Q: Which surface of the target does this binder cover?

A: It lies across a patch of helices and loops on dihydrofolate reductase from Sordariomycetes fungi, where hydrophobic side chains sit among lysines and arginines.

Q: The target sequence is: MSAVQDGPSSALSHQSSTAMPPPIELTLVVAATRQMGIGKAGTLPWTGLRKEMAYFARVTKRVPASSDPSTKTQNVLIMGRKTWDSIPPNFRPLKDRLNIVISRSHPDHHHHHDADSDDASETTAASVVKLSSLDAVLRYLQARQATTSFSSPAAVKEGQSGIQMGKVFVIGGGEIYAAALRLKEARRVLLTSVQNDFECDTFFPQISEETGWEKQSKEALDAWTGEDVPGGEQEENGTRYEFQMWERK

The starting design, a 70-residue minibinder, is: MSEDEIDVDPDILIKFLKFLLKNGIDKNFSMANMFIIDFLDDEKDRMLKSKKYKEKGKYFKKLFEELLEQ

Structure prediction before any mutation:
């Protein structure tokens, strides 16, 4: 993936943008060993981390309370096709979140005849969006965010969805994590640091202070997630782990 | 109307969760287990928000927490 270093999407050239939307921030969610192993033979290296799995569910679904019941906030999950395919069909798409699936075989806007279909709101209201690359995802999200930022109550009532974009998570797999980390938009990692050793064949790139990452406090993790995240070492079924948050500028 | 936002009959969900508690989640399919947990947590929240099913939601929550402790 080309390194996209700076700036809003060029598709959002802003002649009237006195109230520009904030830049897209990507938050990667991952469980990894101290050697940054994340997988073995197409699945997790460990078993039995059910509370850790519930943590994933809570932090990716949590949205701030809304005073407007007609407006809902929806978080975004970005994943590769292999991760999407690993979800049993009866459990996908993951509910209450916009699922974005990246595959190079998916059409981008240059090759797809439906880019201008009468049902354009389907991709905005749909629970699944399929795109060819992280660059395409960022452009899609920037366009959606800009529309929401310019919404008035009248525009919303003209048949536009009342769904606002929330937090944007990257949930794997390894190729998608690596691609996301090359982007400056990847500002945060929610890391479950697994303390035990496991055999792995798939890895997450190193994050450390030498590579520009700073480990955050439990208070910062709680504030960002909106959850009371257990601090310190946890143990499930003989596996020890800790919930961490890492951020970079 | 909020009662009708649940995806599956709460009685079926409770039976499914009891089945999982009795038989366990297959350890060899760890990725699928993550998504089963995500689904159960979502259905728990929907039941707890439902006026009609709130008491079943509380019971389901108890069973779900027991599943997490296994």
């Amino acid at each position: 993936m080309s390194a996209v270093q700076d700036g809003p999407s060029s598709a959002l050239s802003h002649q009237s943008s006195t109230a520009m939307p904030p830049p897209i921030e990507l938050t990667l969610v991952v469980a990894a060993t101290r050697q940054m192993g994340i997988g073995k033979a197409g699945t997790l290296p460990w078993t039995g981390l059910r509370k850790e799995m519930a943590y994933f569910a809570r932090v990716t679904k949590r949205v701030p309370a809304s005073s407007d019941p007609s407006t809902k906030t929806q978080n975004v999950l970005i994943m590769g096709r292999k991760t999407w395919d690993s979800i049993p069909p009866n459990f996908r798409p993951l509910k209450d979140r916009l699922n974005i699936v990246i595959s190079r075989s998916h059409p981008d806007h240059h090759h797809h005849h439906d880019a201008d279909s009468d049902d354009a709101s389907e991709t905005t209201a749909a629970s699944v969006v399929k795109l060819s690359s992280l660059d395409a995802v960022l452009r899609y999200l920037q366009a959606r965010q800009a529309t929401t930022s310019f919404s008035s109550p009248a525009a919303v009532k003209e048949g536009q969805s009342g769904i606002q974009m929330g937090k944007v998570f990257v949930i794997g797999g390894g190729e998608i994590y690596a691609a996301a980390l090359r982007l400056k938009e990847a500002r945060r990692v929610l890391l479950t640091s697994v303390q035990n050793d496991f055999e792995c064949d798939t890895f997450f790139p190193q994050i450390s202070e030498e590579t520009g990452w700073e480990k955050q406090s439990k208070e910062a993790l709680d504030a960002w997630t909106g959850e009371d995240v257990p601090g310190g070492e946890q143990e499930e079924n003989g596996t020890r782990y800790e919930f961490q948050m890492w951020e970079r500028k | 109307m909020s009662e009708d936002e649940i995806d599956v009959d709460p009685d079926i969900l409770i039976k499914f969760l009891k089945f999982l508690l009795k038989n366990g989640i297959d350890k060899n399919f760890s990725m699928a287990n993550m998504f089963i947990i995500d689904f159960l947590d979502d259905e728990k929240d929907r039941m707890l928000k439902s006026k009609k099913y709130k008491e079943k939601g509380k019971y389901f929550k108890k069973l779900f927490e027991e599943l997490l402790e296994q």

How certain are the comparisons between designs?

A: Structures and binding effects alike are computed rather than measured, so they may be mistaken.

Q: What happens with Ile25 to Met, in a binder loop?

A: Ile25 only grazes the target's Arg50. The edit is predicted to boost binding, and this becomes the working design. Met25 rests against Arg50, probably because its longer, flexible side chain reaches the arginine more easily.

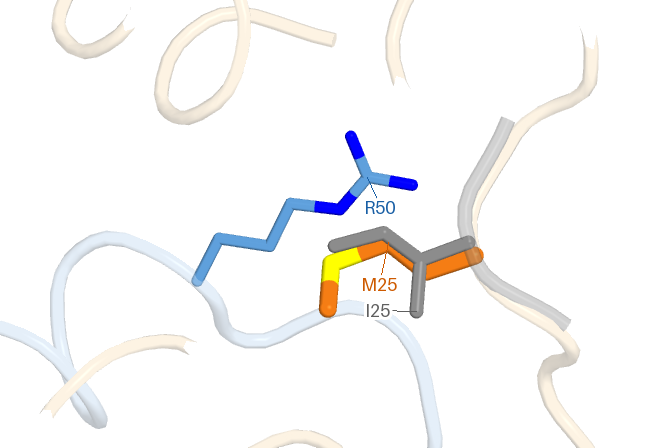
Ile25 to Met beside target Arg50, with the old side chain gray, the new one orange and target residues blue. Dashes in these pictures mark polar contacts in a single prediction; the text counts only contacts that most of the models share.

Q: And Ile36 to Met, in the binder's second helix?

A: Ile36 lies against the target's Phe91. Computed binding stays about level, so Ile36 remains. Methionine meets the same ring, suggesting that either hydrophobic side chain serves.

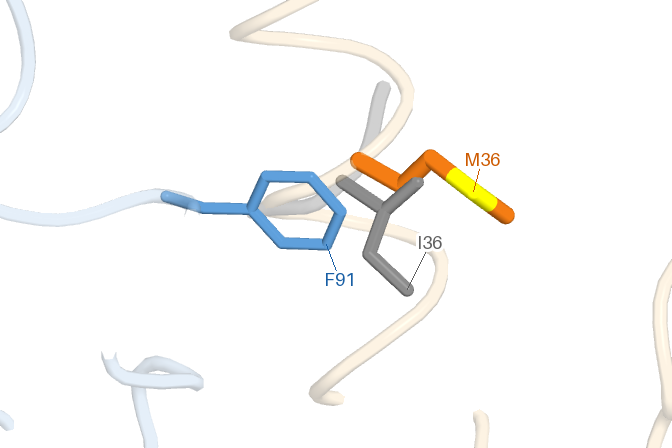
Ile36 to Met, with target Phe91.

Q: What about Leu68 to Asp, in the third helix?

A: Leu68 nestles against the target's Arg50 and Ala54. This design comes out far behind in the prediction. It has no reliably modelled position on the target, but losing a nonpolar contact and putting a charge beside Ala54 could explain the drop.

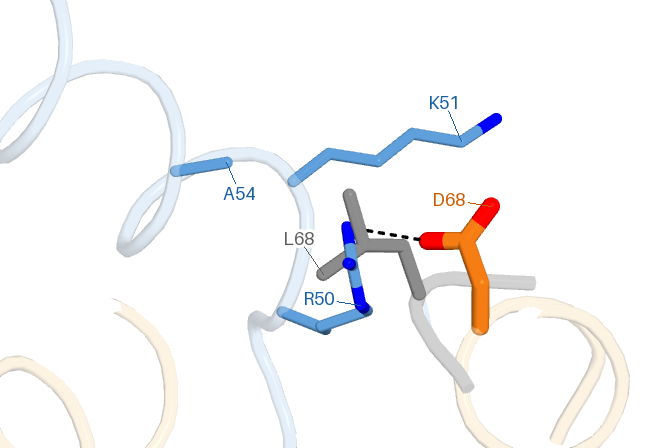
Leu68 to Asp, with target Arg50, Lys51 and Ala54.

Q: How does Leu68 to Phe compare with the working design?

A: It replaces the same contacts with Arg50 and Ala54. Predicted affinity is lower, so Leu68 stays. The new contacts are uncertain, but since phenylalanine is also hydrophobic, leucine's size and shape probably matter too.

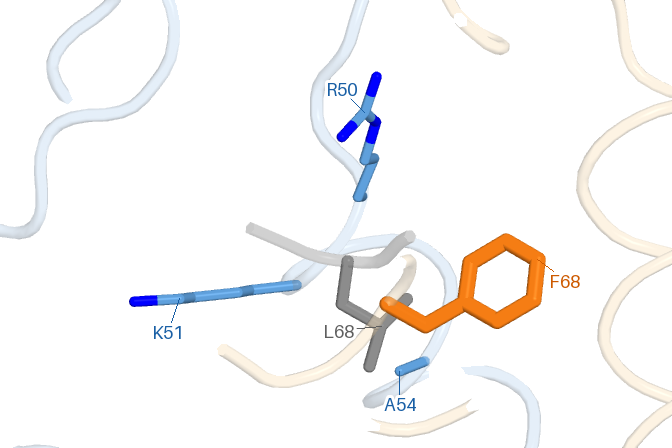
Leu68 to Phe, with target Arg50, Lys51 and Ala54.

Q: Back in the second helix, what does Glu43 to Asp do?

A: Glu43 forms a salt bridge with the target's Lys95. Computed binding goes down, and the edit is dropped. No dependable structure shows why, though aspartate, one carbon shorter, may hold its charge too far from the lysine.

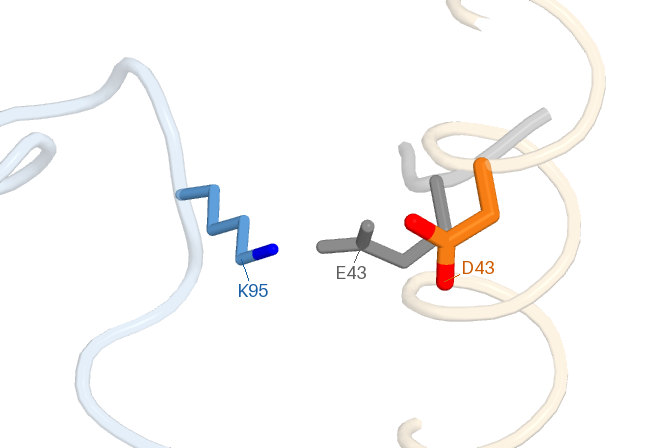
Glu43 to Asp, with target Lys95.

Q: And Asp45 to Ala, along the same helix?

A: Asp45 pairs with the target's Arg58. The edit is predicted to diminish binding, so Asp45 is kept. The binder's placement is unclear, but alanine cannot form a salt bridge, which is the likely cost.

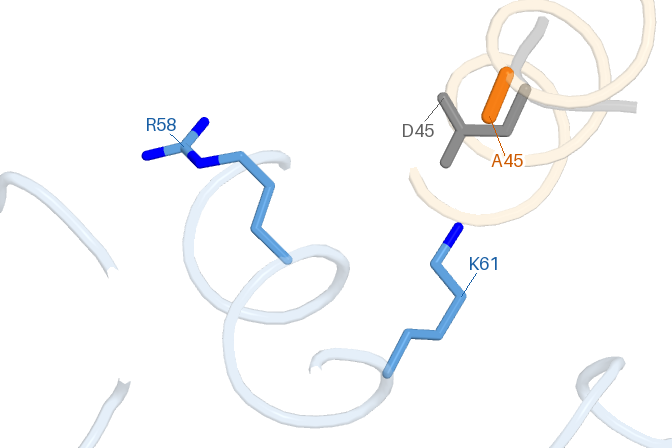
Asp45 to Ala, with target Arg58 and Lys61.

Q: What of Ser30 to Glu, near the start of that helix?

A: Ser30 touches the target's Leu44 and hydrogen-bonds to the backbone of Trp46. This design comes out ahead in the prediction, so Glu30 joins Met25 in the working design. Glutamate still touches Leu44, adds Thr47 and Met53, and bonds to the Gly48 backbone instead, while the binder's Asn33 loses contact with Met53. The longer side chain seems to span more of this surface.

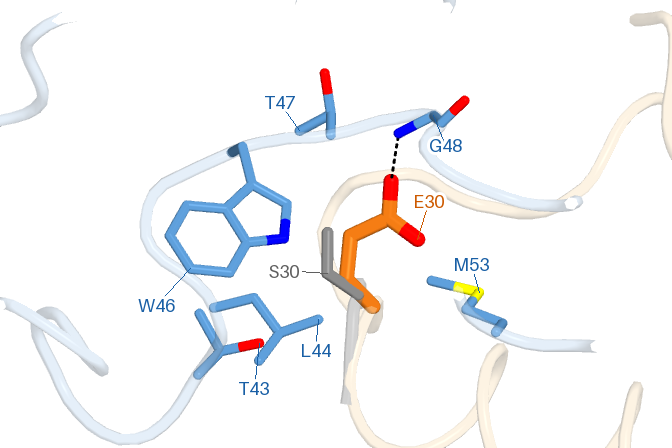
Ser30 to Glu, with target Leu44, Trp46, Thr47, Gly48 and Met53.

Q: How does Phe39 to Glu fare, in the middle of the helix?

A: Phe39 sits against the target's Phe91. Predicted affinity is far lower, and Phe39 stays. The resulting complex is too uncertain to read, but a carboxylate is presumably a poor substitute for a ring against an aromatic partner.

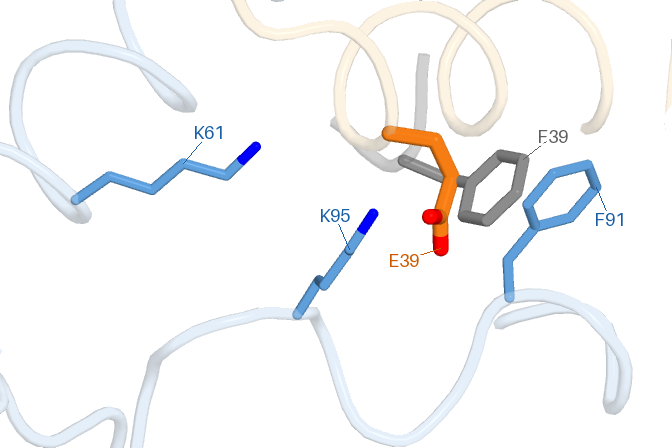
Phe39 to Glu, with target Lys61, Phe91 and Lys95.

Q: What about Glu30 to Asp?

A: Glu30 contacts the target's Leu44, Thr47 and Met53 and bonds to the Gly48 backbone. Computed binding goes down, so glutamate is retained. Aspartate keeps all of these except Leu44, and the binder's Asn33 returns to Met53. The shorter side chain apparently cannot cover the whole site.

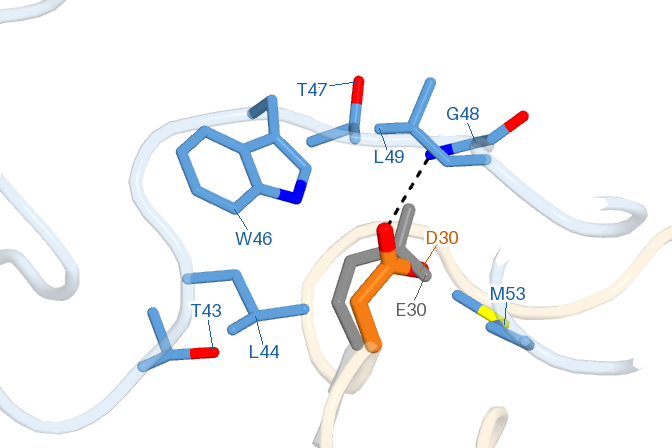
Glu30 to Asp, with target Leu44, Thr47, Gly48 and Met53.

Q: And Asp42 to Ser, further along the second helix?

A: Asp42 sits close to another negative charge, the target's Asp96. Predicted affinity is much higher, and Ser42 enters the working design. Serine hydrogen-bonds to the target's Lys61 and touches Lys95. The binder's Phe39 also gains contact with Lys95, and its Glu30 gains a backbone hydrogen bond to target Thr43. Relieving the repulsion probably lets the helix settle more closely.

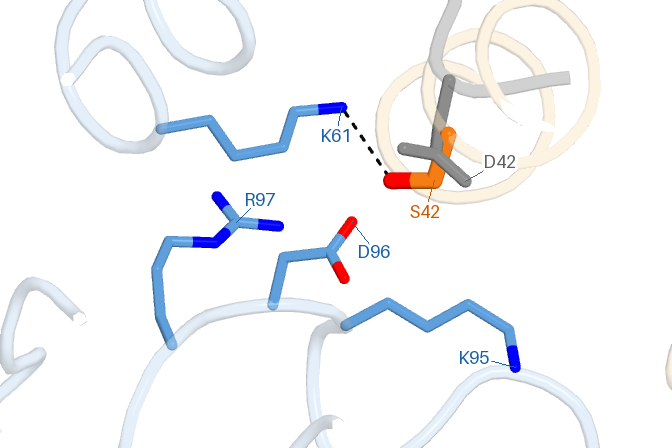
Asp42 to Ser, with target Lys61, Lys95, Asp96 and Arg97.

Q: What does Gln70 to Tyr do at the binder's tail?

A: Gln70 hydrogen-bonds to the target's Arg50 and makes a backbone hydrogen bond with Asn237. The prediction hardly moves, so Gln70 remains. Tyrosine only brushes Arg50, suggesting that those bonds at the chain's end contribute little.

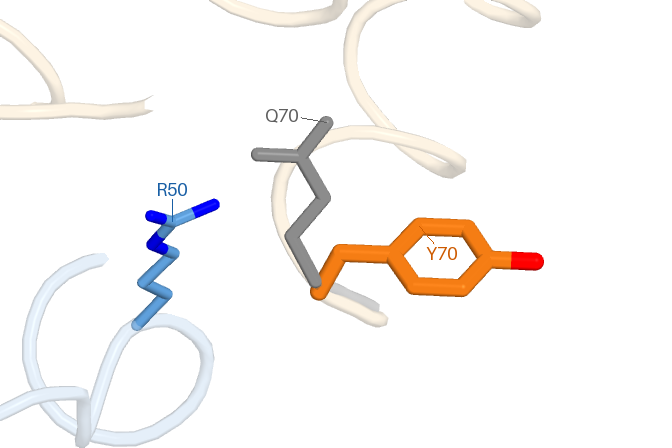
Gln70 to Tyr, with target Arg50.

Q: How about Phe39 to Tyr?

A: Phe39 now rests against the target's Phe91 and Lys95. Predicted affinity is about the same, and the working design is unchanged. Tyrosine keeps both contacts, although the binder's Glu30 loses its bond to Thr43. Set beside the glutamate result, this points to the ring as the useful feature.

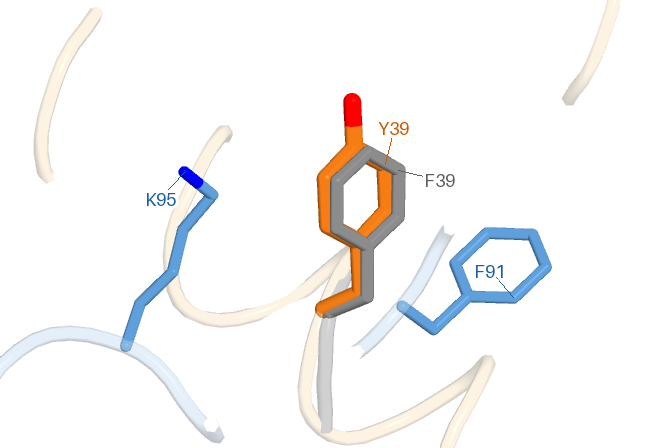
Phe39 to Tyr, with target Phe91 and Lys95.

Q: And Ala32 to Ser, early in the second helix?

A: Ala32 touches the target's Pro88. The designs come out roughly even in the prediction, so alanine stays. Serine makes the same contact, probably because it is similarly small.

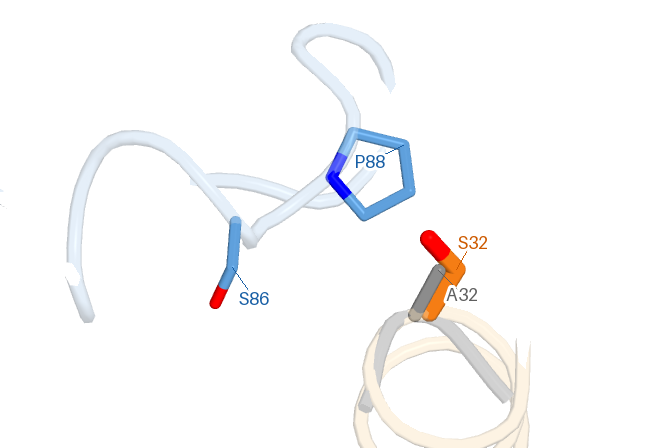
Ala32 to Ser, with target Ser86 and Pro88.

Q: What happens with Asp41 to His, in the same helix?

A: Asp41 touches the target's Ala57 and forms salt bridges with Arg58 and Lys61. Computed binding holds about steady, and the edit is not kept. Histidine lies against all three and hydrogen-bonds to Lys61, while the binder's Lys44 no longer sits near the like charge of Arg58. Those changes may offset the lost bridges.

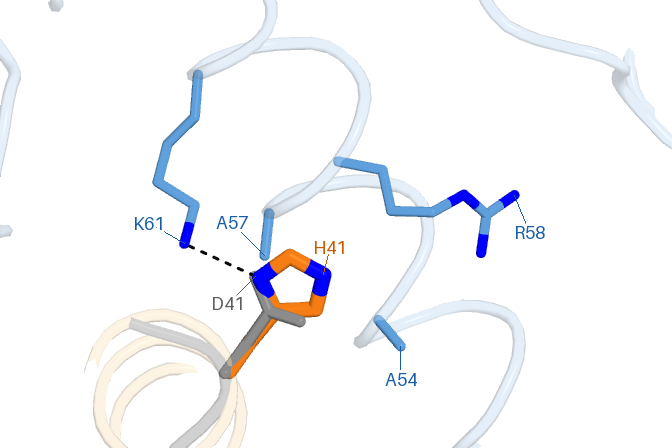
Asp41 to His, with target Ala54, Ala57, Arg58 and Lys61.

Q: What does Glu30 to Gly do?

A: Glu30 lies along the target's Leu44, Thr47 and Met53, with hydrogen bonds to Thr43 and Gly48. This design comes out behind in the prediction, so Glu30 stays. Glycine makes only faint contact with Thr43. The binder's Asn33 and Met34 pick up target Met53 and Phe56 respectively, apparently too little to replace the missing side chain.

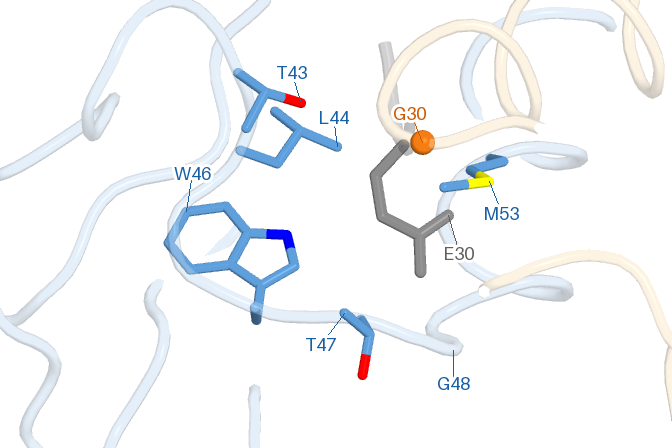
Glu30 to Gly, with target Thr43, Leu44, Thr47, Gly48 and Met53.

Q: Which design ranks highest overall?

A: The one carrying Ile25 to Met, Ser30 to Glu and Asp42 to Ser, with predicted affinity far higher than at the start. Its sequence is: MSEDEIDVDPDILIKFLKFLLKNGMDKNFEMANMFIIDFLDSEKDRMLKSKKYKEKGKYFKKLFEELLEQ

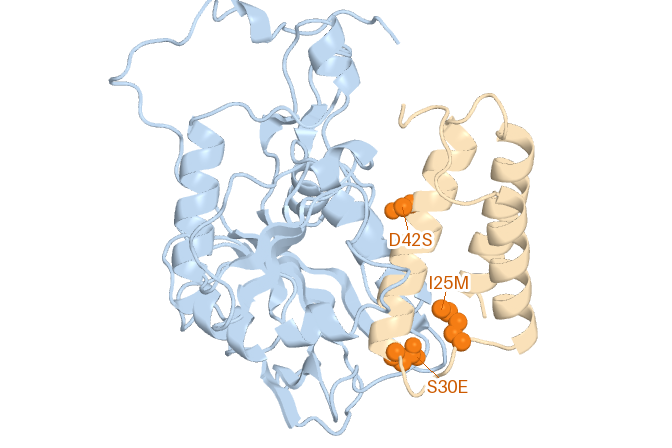
The whole final complex, with the target pale blue, the binder pale orange and side chains that differ from the start as orange spheres.

Q: So what does this target want from a binder?

A: The binder's second helix carries most of the modelled interface. There the predictions favor glutamate's reach at position 30, an aromatic ring at 39 against target Phe91, and a small, neutral, polar residue at 42. They also favor Glu43 and Asp45 opposite the target's Lys95 and Arg58. Outside that helix, they prefer methionine at 25 and leucine at 68, both against target Arg50. Binder positions 32, 36, 41 and 70 tolerate the alternatives tried.

The predictions argue against shortening the side chains at 30 or 43, removing the acid at 45, or putting a bulky ring at 68. Although this surface is rich in positive charge, they also disfavor acids at 39 and 68, which make nonpolar contacts, and at 42, beside the target's Asp96.